# Shaping an antibody against an ArsR family regulator

An asparagine in a loop between helices stands out in this site on an ArsR family transcriptional regulator from Micrococcaceae: both chains of the starting antibody Fv reach it. Every structure and binding outcome here comes from computation rather than experiment.

Target: MTAIFSMTPLRAEILRHLSISGGGVTSGDIGRALSVNYRTVGRHLALLEELGIVEANATEQRQGVHVRYRLNTENMKSAERALAKYLHGK

Starting design: VH: QITLKESGPTLVKPTQTLTLTCTFSGFSQPISEMSASWIRQPPGKALEWLASILVGDGKIYNPSLKSRLTVTKDTSKNQVVLTMTNMDPVDTATYYCARVTQNGMDYWGQGTLVTVSS VL: DIQMTQSPSSLSTSVGDRVTITCRASQDIDGVLAWYQQKPGKAPKLLIYDADKLQSGVASRFSGSGSGTDFTFTISSLQPEDVATYFCQQYLDTPFTFGQGTKLEIK

Predicted structure:
Amino acid sequence: MTAIFSMTPLRAEILRHLSISGGGVTSGDIGRALSVNYRTVGRHLALLEELGIVEANATEQRQGVHVRYRLNTENMKSAERALAKYLHGK
Amino acid sequence: QITLKESGPTLVKPTQTLTLTCTFSGFSQPISEMSASWIRQPPGKALEWLASILVGDGKIYNPSLKSRLTVTKDTSKNQVVLTMTNMDPVDTATYYCARVTQNGMDYWGQGTLVTVSS
Amino acid sequence: DIQMTQSPSSLSTSVGDRVTITCRASQDIDGVLAWYQQKPGKAPKLLIYDADKLQSGVASRFSGSGSGTDFTFTISSLQPEDVATYFCQQYLDTPFTFGQGTKLEIK
């Protein structure tokens, strides 16, 4: 895989916000903080969750529940190391 | 009264750098707690988003123009500043600033026409 | 990039008539669409956000609908002060993009 994150500017800003927040936040919390629509945030969070970079507190039933997200710091560090290795020809 | 006001030169020569300033007035929040965008409209053409600067100082740029654009906040003056390098006659447009929320651009400035000509 | 195509380009109709303007996105934008009004020489004004939600302080004769790629803006009964250019904008993803606008005039 040549692109570990498929990073975009908005996805990077969402990750940065999660890194600073420390605790679980909703897509609405992130959207208000960054002035980005919560559906945009939700789409980026879904991609990050699929990659294992972000974790949600809800596992099965999400309708009517405020899903809270946090950074998986261990997986994020692993992905950063993999990217650095790739950029150096490994 | 809530207003955004664009200021800067109205005439720029080709190859020069354009600097525009957007001054926020009448908002209950400082610019450090708000996001802003720059948008332009060439005569007779659609509006084009140029750049945004977010809460937390994140900067996002239209990819087609990214190498030419810089957006910053000057929080002491409650201003957002756009710099656009290497101006060309095709960059002649009305330039707007706007406040951005999660629900779109809820306040816009009146716009300033910038003409790029020898 | 997500392209926004508006129709019609211009429209001339009578006071009291129902006005309909459409906007099509080149891909699904999940209803993350705004409608703006711009009168000559004036700043644009946000009317509708999230496809169908009325911005605070905006008259109830304005409405929006649609989902996916197809969106409609409606003025239920045209008033003289509604002479303006109307444009849509998607703000789901960068680059944020605008429709080319619809110029509305009164006969």

HC and LC mark the binder's heavy and light chains, and residues without either label are the target's. Numbering runs sequentially along each chain.

Initially, CDR-H2 faces Pro9, Glu13, Arg16 and Ala33, while CDR-H1 and CDR-H3 meet Ser35. The LC joins CDR-H3 around that asparagine, Asn37, and extends to Arg39, Thr40 and Arg43.

## What comes of HC serine 35 to arginine, LC isoleucine 29 to valine and LC leucine 92 to phenylalanine?

The combination is computed to be favorable and becomes the working design. HC Arg35 lies against Ser35 and hydrogen-bonds to its backbone, LC Phe92 adds a backbone hydrogen bond to Arg43, and LC Val29 stays off the target. CDR-H2 gains packing against Pro9, Leu10 and Leu34, perhaps outweighing the loss of HC Val100's bond to Ser35 and LC Asp30's salt bridge with Arg43.

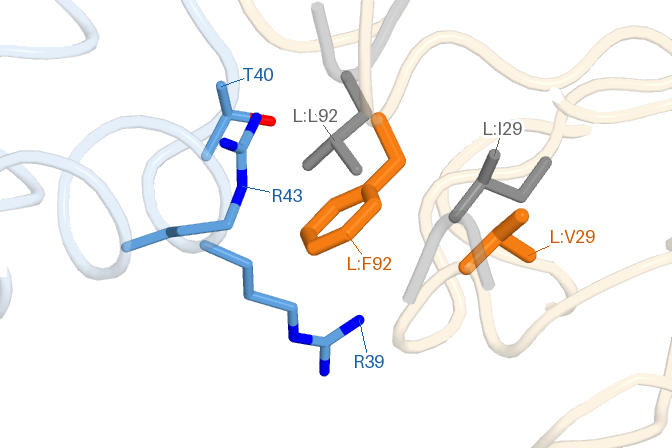
LC leucine 92 to phenylalanine and LC isoleucine 29 to valine (old gray, new orange), with target Arg39, Thr40 and Arg43 (blue). Dashes in these pictures mark polar contacts in a single prediction; a bond that most other predictions lack is treated as absent in the text.

## How about HC glycine 56 to tyrosine, LC valine 32 to glutamine and LC aspartate 93 to tryptophan?

This design is less likely to bind, by the model. HC Tyr56 gains broad packing and a hydrogen bond to His17, but LC Trp93 forfeits a salt bridge with Arg43, and LC Gln32 trades Arg39 for Thr40. Backbone bonds to Asn37, Thr40 and Arg43 also disappear, so the losses may dominate.

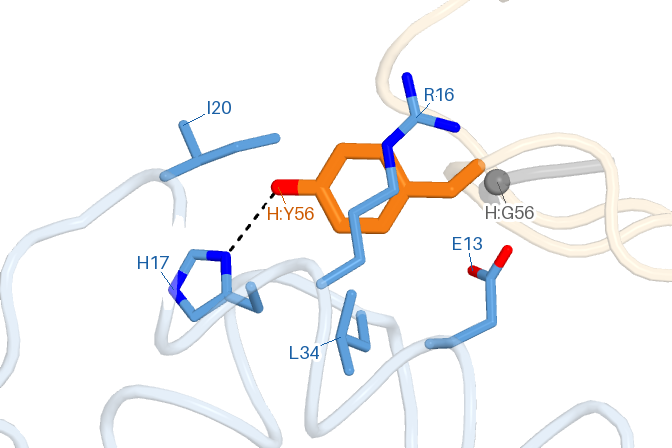
HC glycine 56 to tyrosine, with Glu13, Arg16, His17 and Leu34.

## What do HC alanine 36 to valine and HC aspartate 57 to glycine do?

They are computed to be roughly neutral and are not kept. HC position 36 has no steady target contact, and HC position 57 bonds to Glu13 through backbone, which glycine preserves.

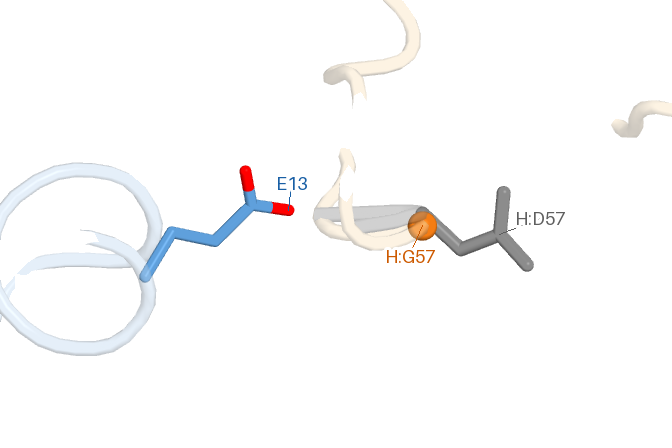
HC aspartate 57 to glycine, with Glu13.

## What follows from HC valine 100 to leucine and HC glutamine 102 to asparagine?

Binding is far less likely, by the model, which cannot place this design reliably. In CDR-H3, HC Val100 only grazes Ser35, while HC Gln102 rests against Arg32 and Val36. The shorter asparagine may not reach them.

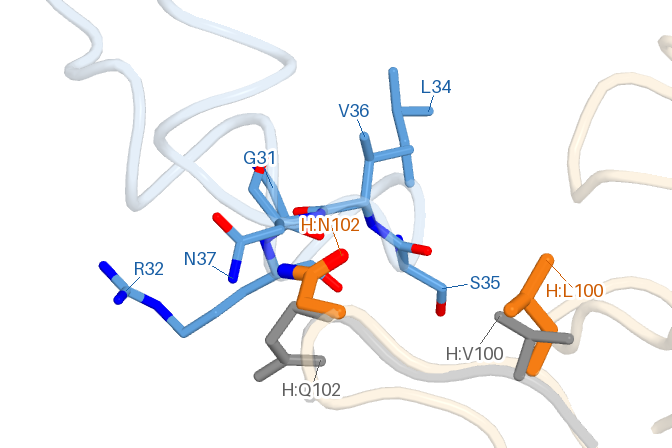
HC valine 100 to leucine and HC glutamine 102 to asparagine, overlaid on the earlier pose, with Arg32, Ser35 and Val36.

## How do HC glutamate 33 to lysine, HC glycine 56 to leucine and HC aspartate 57 to glycine fare?

The result is more likely to bind, by the model, and becomes the working design. HC Leu56 keeps the backbone bond to Glu13 and adds packing against Glu13, Arg16 and Leu34. That nonpolar bulk plausibly helps, though it is not tested alone. HC Lys33 merely brushes Ser35, and HC Gly57 retains its backbone bond.

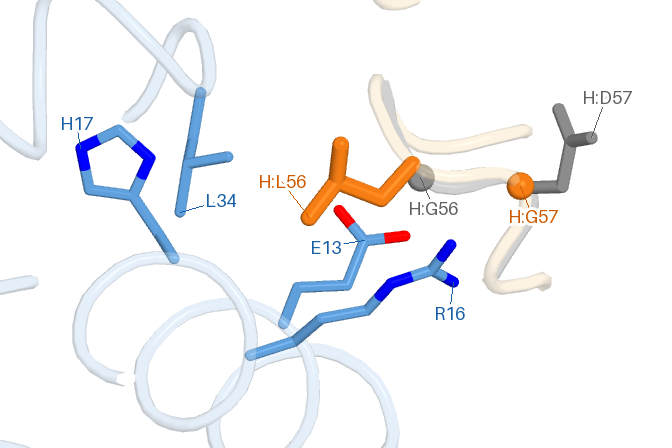
HC glycine 56 to leucine and HC aspartate 57 to glycine, with Glu13, Arg16 and Leu34.

## What about HC arginine 35 to histidine with HC glutamine 102 to tryptophan?

The pair is computed to be unfavorable. HC His35 still bonds to the Ser35 backbone but loses arginine's packing, a possible cause. HC Trp102 keeps glutamine's contacts, adding none despite its size.

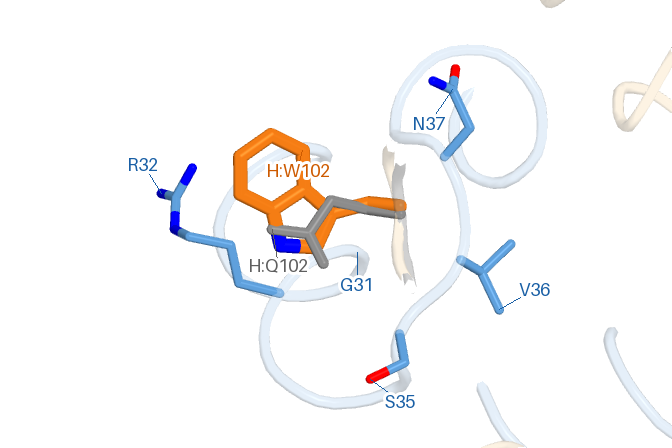
HC glutamine 102 to tryptophan, with Arg32, Val36 and Asn37.

## What happens with HC threonine 101 to histidine and LC valine 32 to arginine?

By the model, this design is much less likely to bind, and its placement is uncertain. HC Thr101 only skims Ser35, but LC Val32 sits against Asn37 and Arg39, where a long, positive side chain could be crowded or repelled.

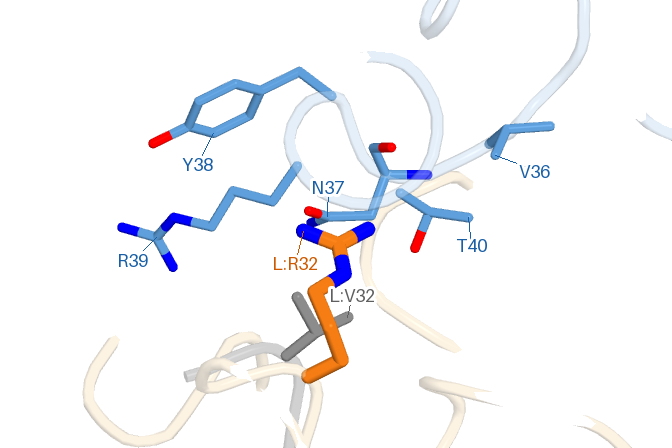
LC valine 32 to arginine, overlaid on the earlier pose, with Asn37 and Arg39.

## And HC valine 55 to isoleucine, LC valine 32 to glutamate and LC aspartate 93 to tyrosine?

These are computed to be strongly unfavorable, with no dependable structure. LC Tyr93 cannot supply the salt bridge to Arg43, LC Glu32 puts charge at a packing position, and HC Ile55 adds bulk beside Leu34. Any could contribute.

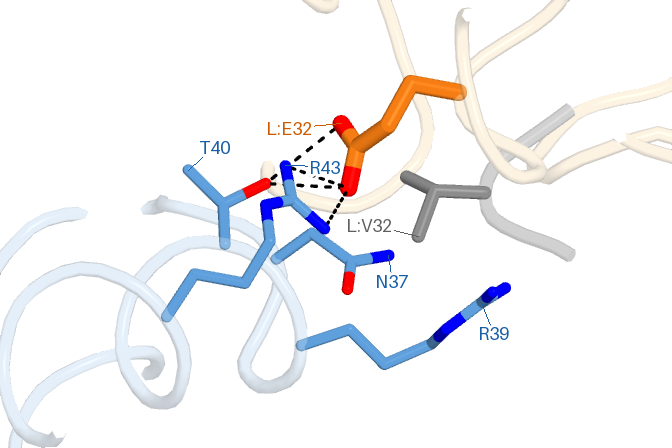
LC valine 32 to glutamate, with Asn37, Arg39 and Thr40.

## Where do HC valine 55 to glutamate, HC glutamine 102 to tyrosine and LC aspartate 30 to glutamine lead?

They make binding far less likely, by the model, and leave the new contacts uncertain. Glutamate probably suits hydrophobic Leu34 poorly, tyrosine adds bulk near Arg32, and LC Gln30 removes a negative charge beside Arg39.

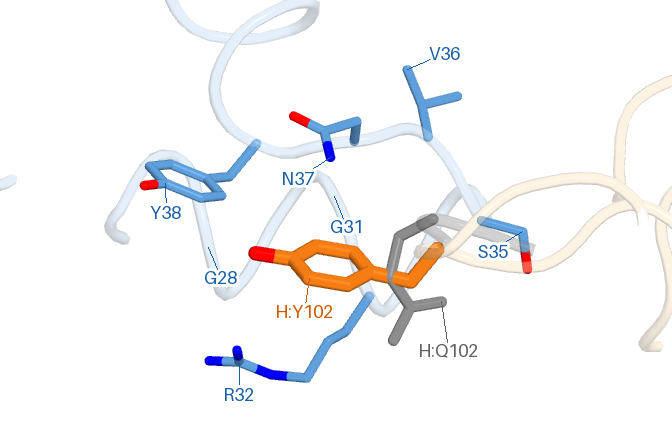
HC glutamine 102 to tyrosine, with Arg32, Val36 and Asn37.

## What results from HC glycine 57 to asparagine, HC valine 100 to tyrosine and LC phenylalanine 92 to threonine?

The set is computed to be highly unfavorable and yields no trustworthy pose. Threonine may lose the ring's packing against Thr40 and Arg43, while the larger HC residues could disturb the loops beside Glu13 and Ser35.

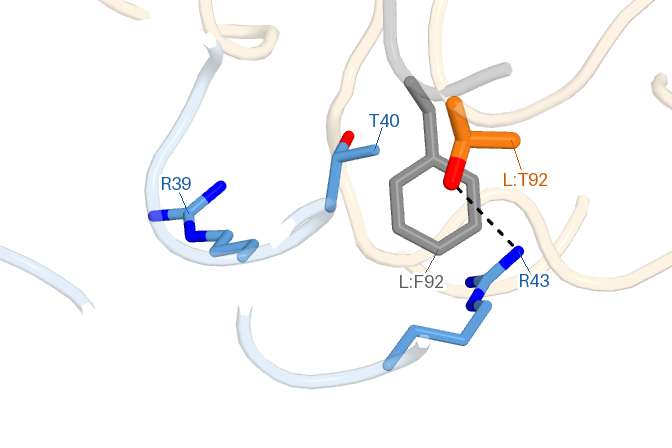
LC phenylalanine 92 to threonine, with Arg39, Thr40 and Arg43.

## How about HC lysine 33 to serine, HC valine 100 to asparagine and LC aspartate 50 to serine?

This design is far less likely to bind, by the model. Both HC positions have only marginal contact to lose. In CDR-L2, however, LC Ser50 loses aspartate's hydrogen bond to Asn37, the most apparent explanation.

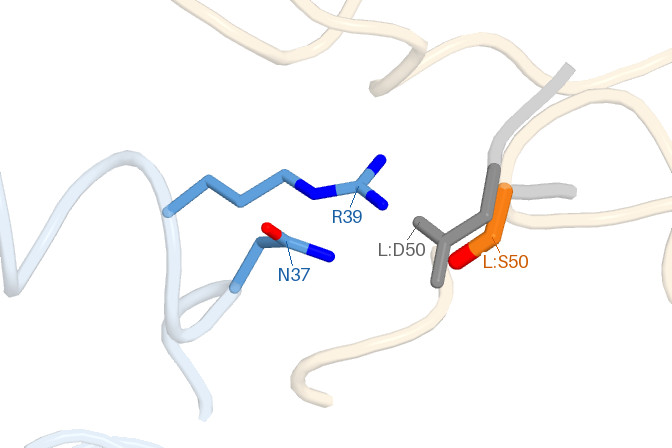
LC aspartate 50 to serine, with Asn37 and Arg39.

## What do HC glycine 58 to asparagine, HC threonine 101 to arginine and LC tyrosine 91 to isoleucine bring?

They are computed to be very unfavorable, and the pose is unresolved. LC Ile91 removes the ring lying against Asn37, HC Asn58 may distort the backbone that bonds to Glu13, and HC Arg101 may crowd Ser35.

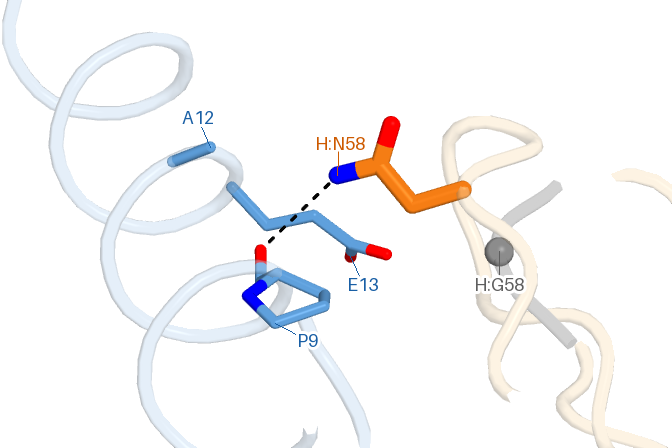
HC glycine 58 to asparagine, with Pro9, Ala12 and Glu13.

## What of HC arginine 35 to isoleucine, HC glutamine 102 to leucine and LC aspartate 30 to glycine?

Binding becomes much less likely, by the model, and no reliable arrangement emerges. Stripping polar side chains from beside Ser35, Arg32 and Arg39 probably mismatches this polar surface.

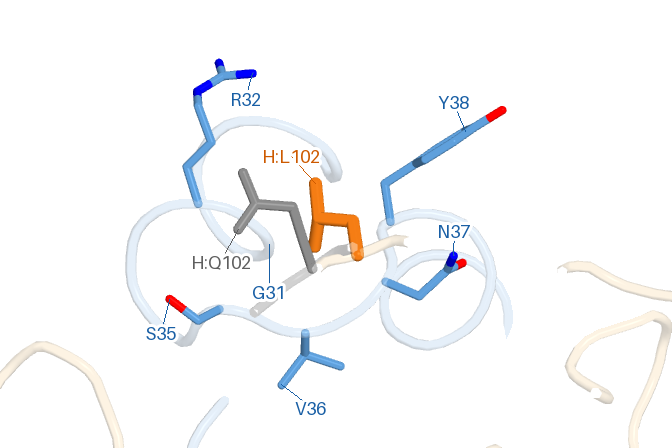
HC glutamine 102 to leucine, with Arg32, Val36 and Asn37.

## How do HC arginine 35 to serine, HC leucine 56 to glycine and LC phenylalanine 92 to leucine fare?

Restoring these starting residues is computed to be strongly unfavorable. LC Leu92 keeps the same contacts, but HC Ser35 retains only a hydrogen bond to Ser35, and HC Gly56 scarcely reaches Arg16. HC Leu54 also releases Pro9 and Leu10, and HC Val55 releases Leu34, suggesting that lost HC packing is responsible.

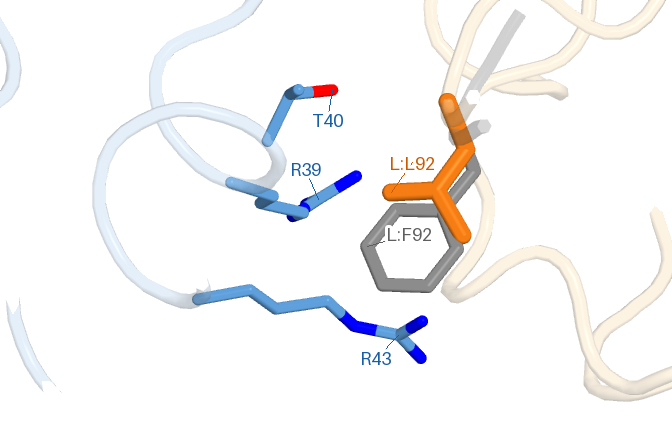
LC phenylalanine 92 to leucine, with Arg39, Thr40 and Arg43.

## What follows HC glycine 58 to glutamine, LC aspartate 30 to tryptophan and LC phenylalanine 92 to glutamine?

By the model, the design is far less likely to bind, with no settled pose. It gives up glycine's flexibility near Glu13, an acid beside Arg39 and a ring against Thr40 and Arg43, and their effects cannot be separated.

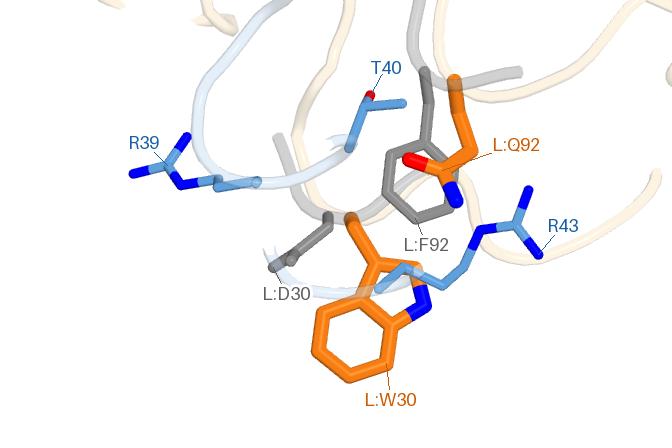
LC aspartate 30 to tryptophan and LC phenylalanine 92 to glutamine, overlaid on the earlier pose, with Arg39, Thr40 and Arg43.

## What happens with HC alanine 36 to valine and LC proline 95 to valine?

The pair is computed to be favorable and is kept. Neither position steadily contacts the target, yet LC Phe92 now meets Arg39 and LC Thr94 meets Leu10. Replacing the rigid proline may let CDR-L3 settle closer. HC Val36 appears earlier in a neutral pair, which fits this reading without proving it.

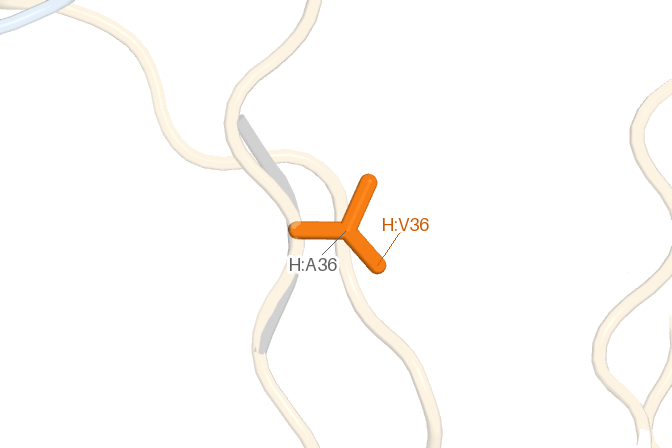
HC alanine 36 to valine, with no target residue close enough to draw.

## Which design comes out best?

This last working design does, and by the model it is far more likely to bind than the start. It carries HC Lys33, HC Arg35, HC Val36, HC Leu56, HC Gly57, LC Val29, LC Phe92 and LC Val95.

Final design: VH: QITLKESGPTLVKPTQTLTLTCTFSGFSQPISKMRVSWIRQPPGKALEWLASILVLGGKIYNPSLKSRLTVTKDTSKNQVVLTMTNMDPVDTATYYCARVTQNGMDYWGQGTLVTVSS VL: DIQMTQSPSSLSTSVGDRVTITCRASQDVDGVLAWYQQKPGKAPKLLIYDADKLQSGVASRFSGSGSGTDFTFTISSLQPEDVATYFCQQYFDTVFTFGQGTKLEIK

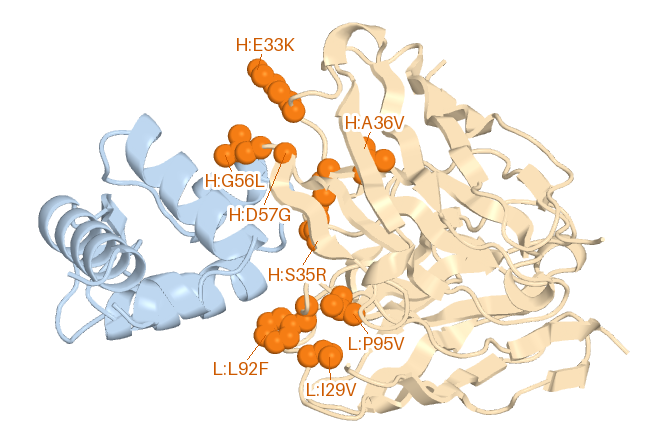
The final complex, target pale blue and binder pale orange, with changed side chains as orange spheres.

## What does this target want from a binder?

The predictions favor aliphatic side chains at HC positions 54 to 56, covering Pro9, Leu10, Glu13, Arg16 and Leu34, followed by glycines whose backbone bonds to Glu13. Along the target loop, they favor long, polar HC Arg35 and HC Gln102, with compact LC Val32, hydrogen-bonding LC Asp50 and aromatic LC Tyr91 around Asn37. Near Arg39 and Arg43, they favor LC Phe92 with acidic LC Asp30 and LC Asp93.

They disfavor designs that put charge at LC position 32, remove those LC acids, or replace HC Arg35, HC Gly58 or HC Gln102. Because the changes come in groups, each single-position preference remains an inference.